Researcher: The target is a cytochrome c domain-containing protein from Bacteroidota: MKLVYLAASAAVWSICAFTKQADAPKNVMLAPVETVAKSSQTVADSKDDVVKRGQYLVTIMGCADCHAPKKMTAQGPAPDMDRFLSGHNSAQPMGTFDKSILKTGEWVVFNGQSTAFAGPWGMSFAANLTPDETGIGNWSFEQFNTAMRKGKFKGLENSRPLMPPMPWFNYVNMADGDMRAIFAYLKSIKPVSNVVPSYIPPAP

The starting nanobody, numbered sequentially along its chain, is: QVQLQESGGGLVQAGGSLRLSCAASGSTYSIKGMGWYRQAPGKQREFVAISVKEDLTYAGSVKGRFTISRDNAKNTVYLQMNSLEPEDTAVYYCNVWLRFTAYWGQGTQVTVSA

Predicted starting complex, target first:
């Protein structure tokens, strides 16, 4: 799982802005001070700009690491672009593993597709993020926002939490413009029909 | 390494009350959420309630009757169950959430009789 290292670039900018401070003289009339652009939220002035911002965010957040099925290539596994962000492919058989590795709670297991995960919580599967009806096609922005900020399954107010390893805790303070950009991008990609398996709790 | 100790289950008549508790220990990471699920005989485990920081979420079937609360100093979550109905009969499981993993308790039986 990748944390957003792009935030380090923004932090460098802010350090430079703090080296010198002087009180403005009283009654100085200058041309309107260029306000520091209220963060690049204006970058989303057109639909294409919003979608491009969303694609960038989805890429650096690593959503495809878990939500995109993989194809074997000569260079190893790579995203299957025909099924991009469609979640765990329910049509493909899943291998087995020695479940004793989970007994101590110190280790978790990803399958070879990196779309199915086993741990102390049981077994969870990456959701379909495409705009198909089996994915987020029928979701409102408010539903998406609830899922991402509050970790509620399918974004429903009275639902269970999203299961590990989905890192929704990282998104609770995301800027509204960025959340909308991600949603716009996900609504713009190819729909893929895929009913992801339900979460499996550990056996009693 | 998280260990969960549940208590407070038992037999109660319809309309009665019970309070469940679950203490978590052994976590080297901050516990992000604490909550409850339940499983009635022959049914799938279902969500009941969770506390994530100050955000409280209840399943529709228990909202207004059950109250979740949390003591962060003791890493303990509570479920106050009022106006109990026979349909609330289940094994209740404590569930705790860390950033990238979650753990279940062993469960405590709640039986609501006429």
């Amino acid at each position: 799982m990748k944390l957003v290292y792009l935030a380090a670039s923004a932090a460098v900018w802010s350090i430079c802005a703090f080296t010198k401070q002087a009180d403005a003289p009283k009654n100085v009339m200058l041309a309107p001070v260029e306000t520091v652009a209220k963060s690049s939220q204006t970058v989303a002035d057109s639909k294409d700009d919003v979608v491009k911002r969303g694609q960038y965010l989805v890429t650096i957040m690593g959503c495809a690491d878990c939500h995109a099925p993989k194809k074997m290539t000569a260079q190893g596994p790579a995203p299957d672009m025909d099924r991009f962000l469609s979640g765990h492919n329910s049509a493909q058989p899943m291998g087995t593993f020695d479940k004793s590795i989970l007994k101590t709670g110190e280790w978790v297991v990803f399958n070879g597709q990196s779309t199915a995960f086993a741990g102390p919580w049981g077994m969870s599967f990456a959701a379909n993020l495409t705009p198909d009806e089996t994915g987020i096609g029928n979701w409102s922005f408010e539903q998406f926002n609830t899922a991402m900020r509050k970790g509620k399954f399918k974004g429903l107010e009275n639902s269970r939490p999203l299961m590990p390893p989905m890192p929704w805790f990282n998104y609770v303070n995301m800027a509204d413009g960025d959340m909308r950009a991600i949603f716009a991008y996900l609504k713009s990609i190819k729909p893929v029909s895929n009913v992801v398996p339900s979460y499996i709790p550990p056996a009693p | 390494q998280v260990q969960l100790q549940e208590s407070g289950g038992g037999l109660v008549q319809a309309g009665g009350s019970l309070r469940l508790s679950c203490a978590a220990s052994g976590s080297t990471y901050s516990i992000k959420g604490m909550g409850w699920y339940r499983q009635a005989p022959g049914k799938q485990r279902e969500f009941v309630a969770i506390s994530v920081k100050e955000d409280l979420t209840y399943a529709g079937s228990v909202k207004g009757r059950f109250t979740i609360s949390r003591d962060n100093a003791k890493n303990t979550v509570y479920l106050q169950m009022n106006s109990l109905e026979p349909e609330d009969t289940a094994v209740y499981y404590c569930n705790v959430w860390l950033r990238f993993t979650a753990y279940w308790g062993q469960g405590t039986q709640v039986t609501v009789s006429a």

Modeller: Every structure and every effect on binding here comes from computation, not from experiment.

Researcher: I need a binder at least as good as the starting design, our parent. Does changing threonine 101 to glycine clear that bar?

Modeller: No, it is predicted to fall short. Thr101, in the nanobody's CDR3 loop, rests against the target's Trp121, and the mutant has no reliable placement. Glycine may cost that contact and loosen the loop.

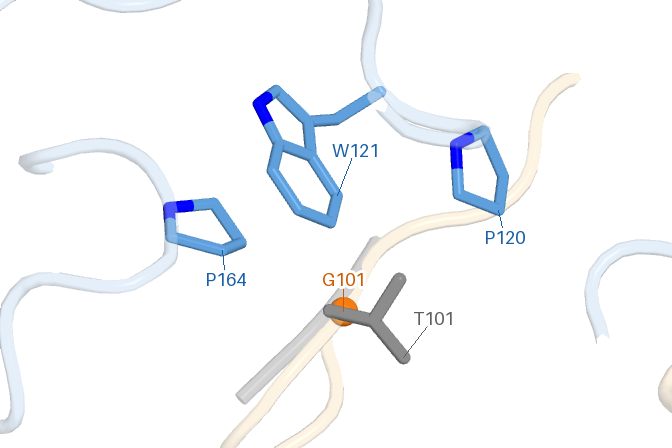
Threonine 101 to glycine near target Pro120, Trp121 and Pro164, with the old side chain gray, the new one orange and target residues blue. Here and below, any dashes link polar atoms that lie close in one sampled model; the text goes by what most predictions agree on, which may be fewer bonds.

Researcher: Up, down or flat: how does threonine 57 to tryptophan, with alanine 102 to valine, affect binding?

Modeller: Far down in the prediction, with no dependable pose. In the parent, CDR2's Thr57 hydrogen-bonds to target Lys152 and touches Asn158, while CDR3's Ala102 makes a backbone hydrogen bond with target Trp121 and touches Pro164. Added bulk could disturb either site.

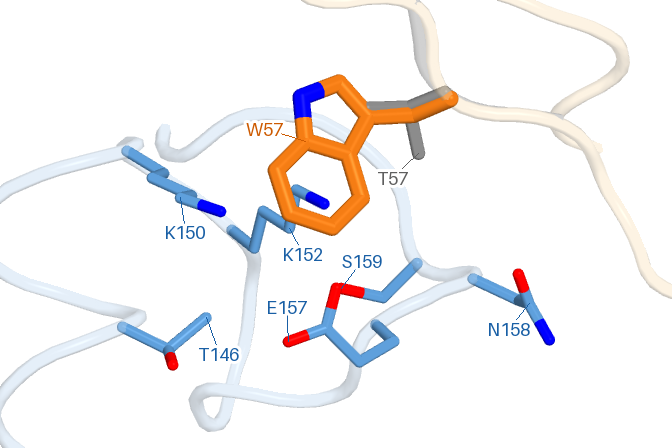
Threonine 57 to tryptophan, laid onto the parent's pose, near target Lys152, Glu157 and Asn158.

Researcher: Does lysine 32 to valine raise, lower or preserve binding?

Modeller: It roughly preserves predicted binding. Lys32 in CDR1 lies against target Phe169, whereas valine finds no lasting contact. The nanobody shifts, losing Val52's contact with target Trp168 and Thr57's packing against target Lys152, but its Arg99 reaches Phe169, perhaps compensating. The parent stays.

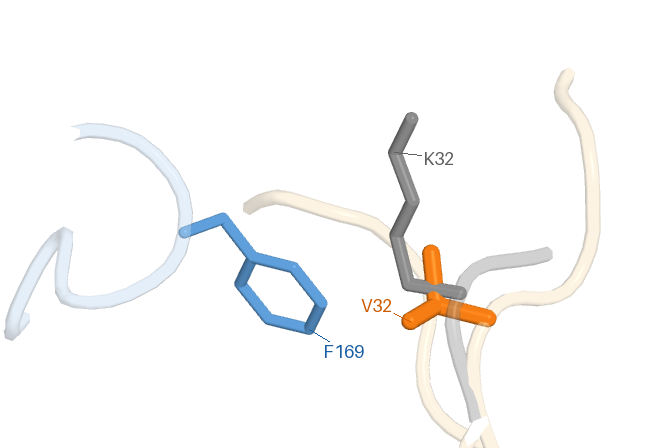
Lysine 32 to valine beside target Phe169.

Researcher: Is threonine 57 to isoleucine at least as good as the parent?

Modeller: No, it is predicted to fall far short, and its docking is uncertain. Isoleucine branches like threonine but lacks the hydroxyl that can bond to target Lys152. I infer that a larger, greasy side chain suits this polar patch poorly.

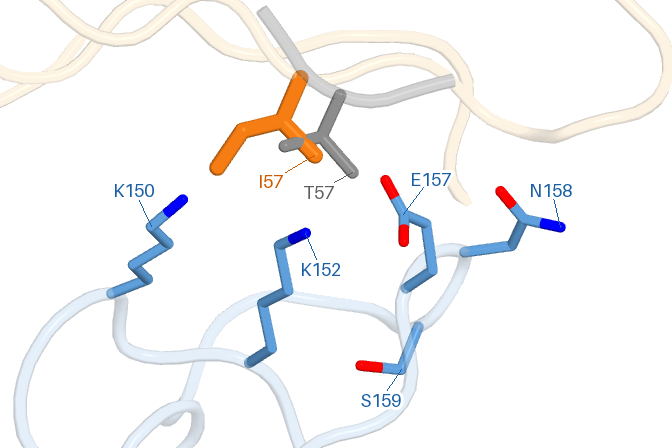
Threonine 57 to isoleucine near target Lys152, Glu157 and Asn158.

Researcher: Which way does binding go with tyrosine 103 to arginine?

Modeller: It stays about flat in the model. Tyr103 in CDR3 touches target Pro120 and hydrogen-bonds to the backbone of target Gly105. Arginine keeps only the proline contact, suggesting that the bond adds little. The parent keeps tyrosine.

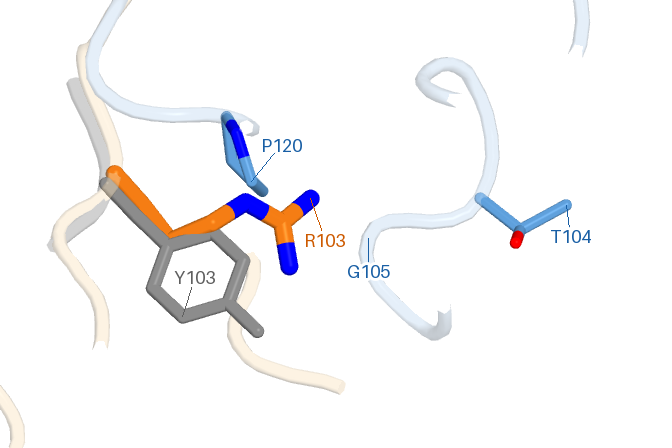
Tyrosine 103 to arginine near target Gly105 and Pro120.

Researcher: What does leucine 98 to glycine, with threonine 101 to valine, do to binding?

Modeller: It sharply lowers predicted binding and leaves no trustworthy pose. In the parent, Leu98 only grazes target Phe169 and Thr101 meets target Trp121. Glycine could slacken CDR3, and valine removes a hydroxyl, but their effects cannot be separated.

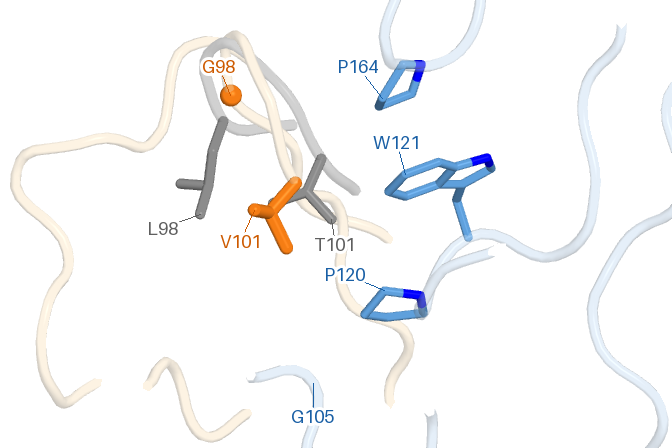
Leucine 98 to glycine and threonine 101 to valine, with target Pro120, Trp121 and Pro164.

Researcher: Does alanine 102 to phenylalanine clear the bar?

Modeller: Yes, it is predicted to surpass the parent, and replaces it. Alanine's backbone bond to target Trp121 and contact with Pro164 give way to phenylalanine lying against Trp121. The nanobody's Trp104 moves its hydrogen bond from the backbone of Trp121 to that of Pro120, and Tyr103 loses its contacts. Aromatic packing plausibly outweighs the losses.

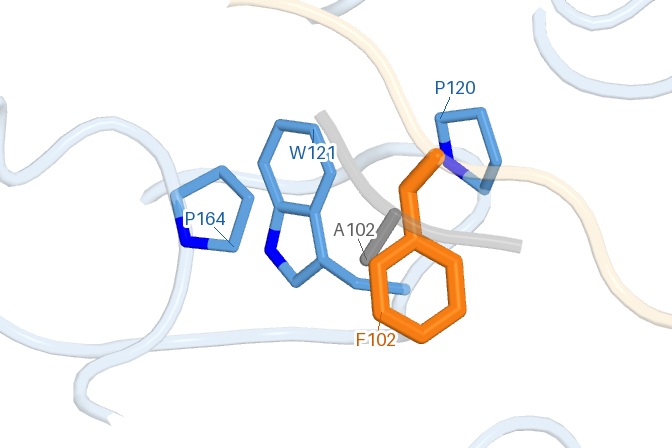
Alanine 102 to phenylalanine near target Pro120, Trp121 and Pro164.

Researcher: Up, down or flat for threonine 57 to methionine with phenylalanine 102 to tyrosine?

Modeller: Steeply down, by prediction. Methionine keeps threonine's contact with target Lys152 and adds Pro161. Tyrosine keeps target Trp121 and adds Pro120 and Pro164, while the nanobody's Trp97 gains target Trp168. These extra contacts do not explain the drop. Losing a hydroxyl at 57 or adding one at 102 could be responsible.

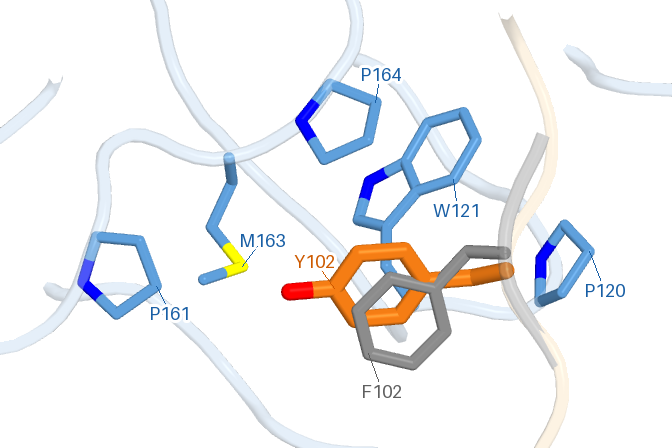
Phenylalanine 102 to tyrosine near target Pro120, Trp121, Met163 and Pro164.

Researcher: Does isoleucine 50 to valine, with threonine 101 to glycine, raise, lower or preserve binding?

Modeller: It raises predicted binding, and both substitutions carry forward. Valine in CDR2 touches target Pro161 as isoleucine does, and the nanobody's Trp97 loses target Pro164. Thr101 has no stable contact in this parent, nor does glycine, which may be why a substitution that hurts the starting design is tolerated here. The contacts do not explain the gain, and neither change can take sole credit.

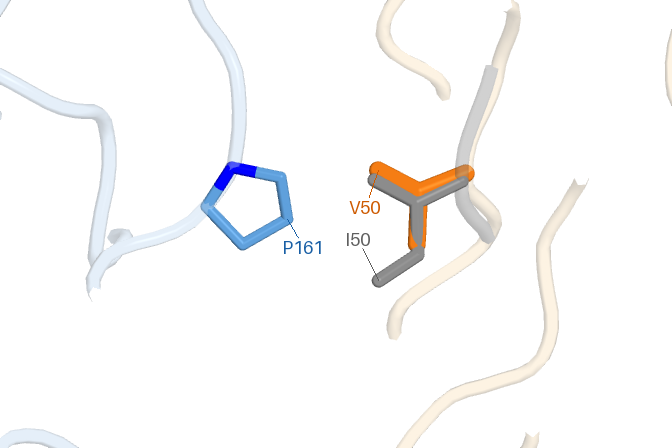
Isoleucine 50 to valine beside target Pro161.

Researcher: Does valine 50 to glutamine, with valine 52 to glutamine, at least match the new parent?

Modeller: No, its computed binding is far weaker. Gln50 still meets target Pro161, and Gln52 leans on target Trp168, where valine only brushes Trp168 and Phe169. Polar amides probably pay to shed water against these largely nonpolar rings, though either substitution could dominate.

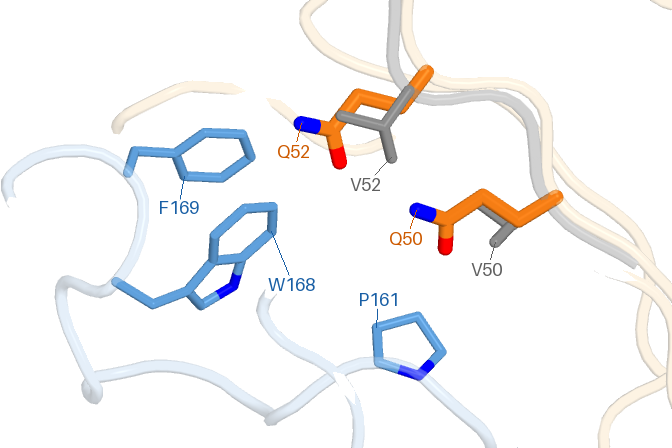
Valines 50 and 52 to glutamine near target Pro161, Trp168 and Phe169.

Researcher: How does binding move with phenylalanine 102 to glycine?

Modeller: Far down in the model, with no convincing placement. In the present parent, Phe102 nestles against target Trp121, Met163 and Pro164. Glycine offers that hydrophobic patch no side chain and probably makes CDR3 floppier too.

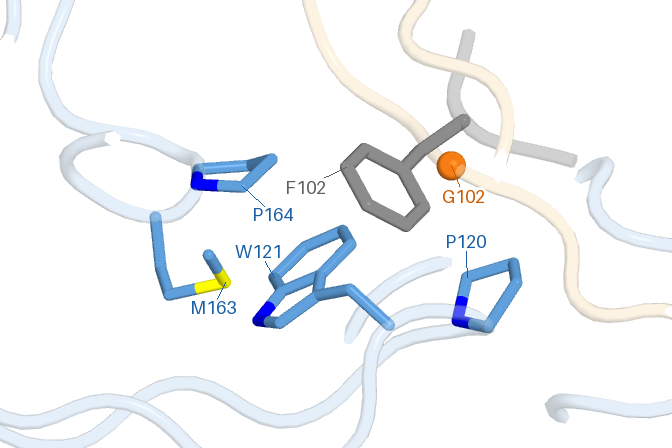
Phenylalanine 102 to glycine near target Trp121, Met163 and Pro164.

Researcher: What is the effect of tryptophan 97 to methionine?

Modeller: It raises predicted binding, so this mutant becomes the parent. Trp97 in CDR3 touches target Pro161, Trp168 and Phe169, while methionine keeps only Pro161. Contacts alone do not account for the improvement. A slimmer, flexible side chain may let the surrounding interface settle better.

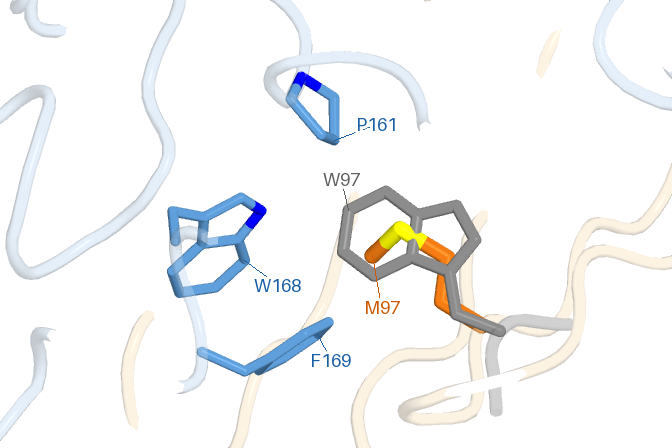
Tryptophan 97 to methionine near target Pro161, Trp168 and Phe169.

Researcher: Does tyrosine 58 to lysine, with methionine 97 to leucine, hold up against that parent?

Modeller: No, it is expected to bind less well. Position 58 in CDR2 just skims target Asn158 with either residue. Leucine keeps target Pro161 and adds Phe169. Its branched shape may fit less comfortably than methionine, but the new charge at 58 could also be the cause.

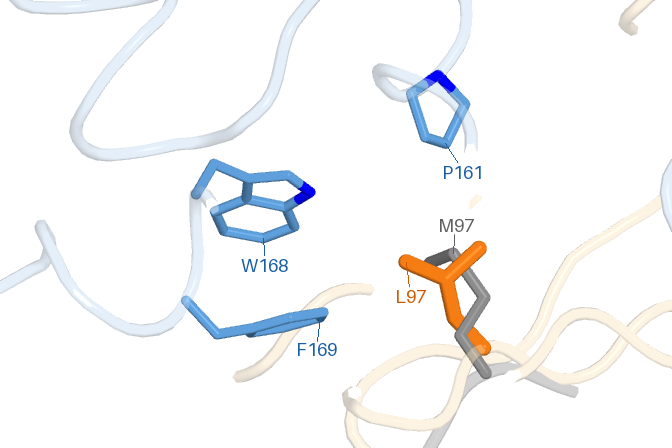
Methionine 97 to leucine near target Pro161, Trp168 and Phe169.

Researcher: Up, down or flat for phenylalanine 102 to valine?

Modeller: Down, in the prediction. Valine keeps target Trp121 and Pro164 and restores the backbone bond to Trp121, but loses Met163. The nanobody's Arg45 gains a bond to target Pro202's backbone, and Met97 reaches target Trp168 and Phe169. Meanwhile, its Gln39 leaves target Pro204 and its Trp104 loses the bond to target Pro120. The rearrangement apparently cannot make up for the ring.

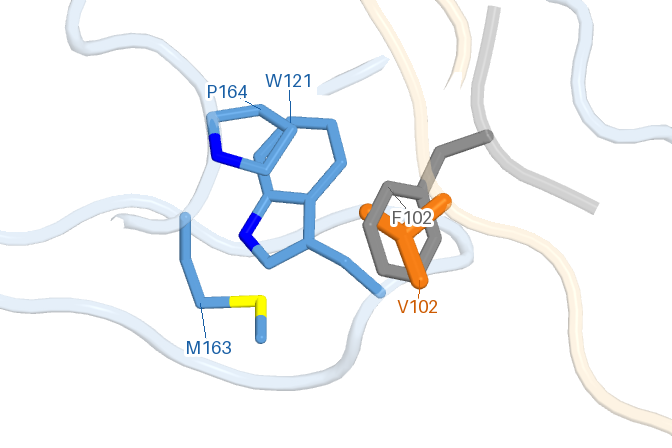
Phenylalanine 102 to valine near target Trp121, Met163 and Pro164.

Researcher: Does leucine 98 to arginine, with arginine 99 to lysine, raise, lower or preserve binding?

Modeller: Modelled binding is roughly preserved, and the parent stays. Arg98 has only the glancing contact with target Phe169 that leucine has. Lys99 hydrogen-bonds to target Asn170 just as arginine does, suggesting that either long, positively charged donor serves at this CDR3 position.

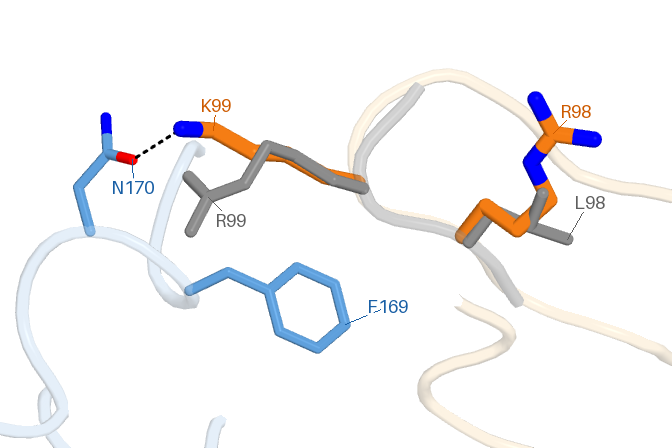
Leucine 98 to arginine and arginine 99 to lysine near target Phe169 and Asn170.

Researcher: Is phenylalanine 102 to isoleucine as good as the parent or better?

Modeller: No, it is predicted to fall short. Isoleucine reaches target Trp121, Met163 and Pro164, like phenylalanine, and adds the backbone bond to Trp121. The nanobody's Arg45, Met97 and Tyr103 also gain contacts with target Pro202, Phe169 and Pro120, respectively. With no partner lost, I can only infer that a flat ring fits better than a branched chain.

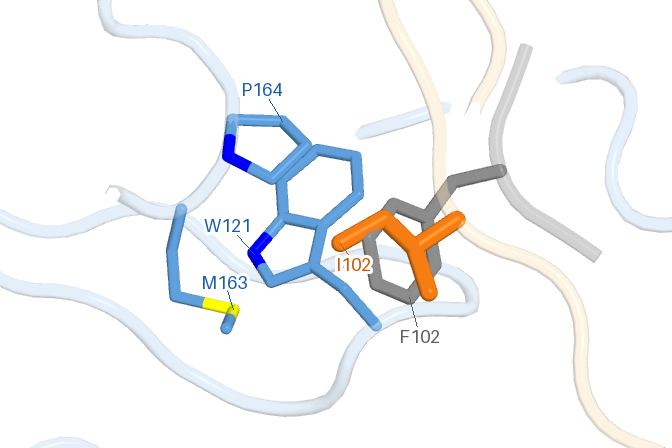
Phenylalanine 102 to isoleucine near target Trp121, Met163 and Pro164.

Researcher: Which direction does arginine 99 to phenylalanine take binding?

Modeller: A long way down, as modelled. Phenylalanine lies against target Phe169 and Asn170, but cannot form arginine's hydrogen bond to Asn170. Since the lysine mutant keeps that bond and holds level, this position seems to need a polar donor more than an aromatic contact.

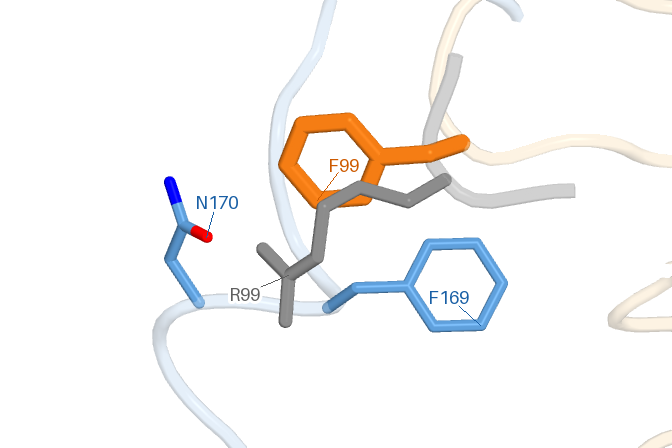
Arginine 99 to phenylalanine near target Phe169 and Asn170.

Researcher: Does phenylalanine 102 to alanine raise, lower or preserve binding?

Modeller: It lowers predicted binding. Alanine regains the backbone bond to target Trp121 and keeps Pro164, but gives up packing against Trp121 and Met163. The nanobody's Met97 and Tyr103 pick up contacts, while Gln39 and Trp104 lose their links to target Pro204 and Pro120. A methyl group seems too small to cover this patch.

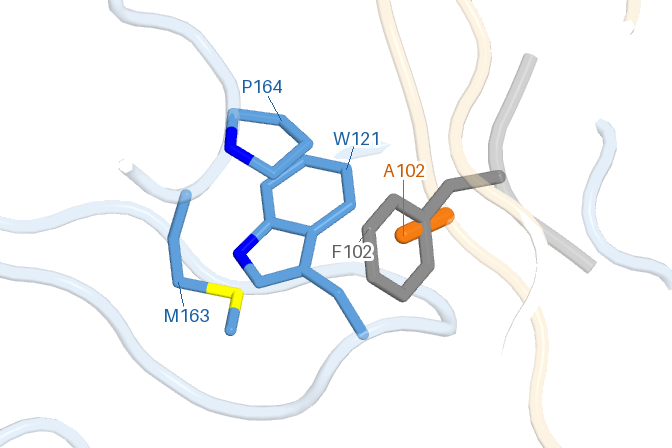
Phenylalanine 102 to alanine near target Trp121, Met163 and Pro164.

Researcher: Which design comes out best overall?

Modeller: The one combining isoleucine 50 to valine, tryptophan 97 to methionine, threonine 101 to glycine and alanine 102 to phenylalanine. It has a confidently modelled interface and is predicted to bind far better than the starting design.

Its sequence is: QVQLQESGGGLVQAGGSLRLSCAASGSTYSIKGMGWYRQAPGKQREFVAVSVKEDLTYAGSVKGRFTISRDNAKNTVYLQMNSLEPEDTAVYYCNVMLRFGFYWGQGTQVTVSA

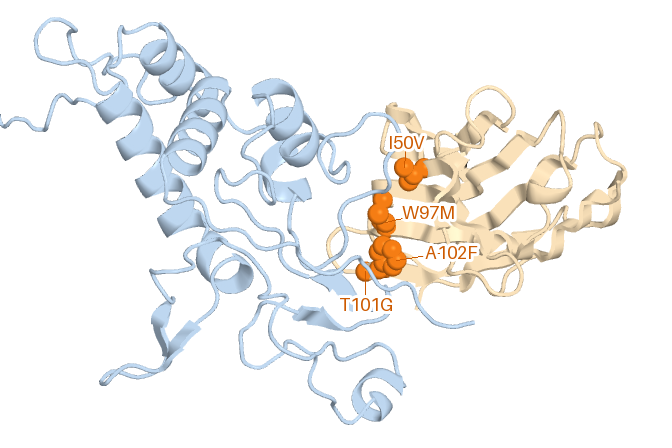
The final complex, with the target pale blue, the nanobody pale orange and the side chains that differ from the start as orange spheres.

Researcher: What does this target want from a binder?

Modeller: The predictions favor hydrophobic packing with polar partners alongside. At nanobody position 102, they prefer phenylalanine against target Trp121, Met163 and Pro164, ahead of isoleucine, valine, alanine and especially glycine. Around target Pro161, they favor methionine over tryptophan at 97 and a compact nonpolar residue at 50, although valine's own contribution is never isolated.

On the polar side, they favor threonine at 57 for target Lys152, which also forms a salt bridge with the nanobody's Asp55, and arginine or lysine at 99 for target Asn170. The nanobody's framework completes the modelled interface: Phe47 lies along target Ser159 to Pro161, Trp104 bonds to target Pro120's backbone, and Gln39, Gln44 and Arg45 meet the target's proline-rich tail.

The predictions argue against larger hydrophobic residues at 57, phenylalanine at 99, and glutamines at 50 and 52 together. Glycine at 101 appears acceptable only where that position no longer leans on the target. Extra contacts are no guarantee of stronger predicted binding, and the shape and chemistry of each side chain seem to matter more.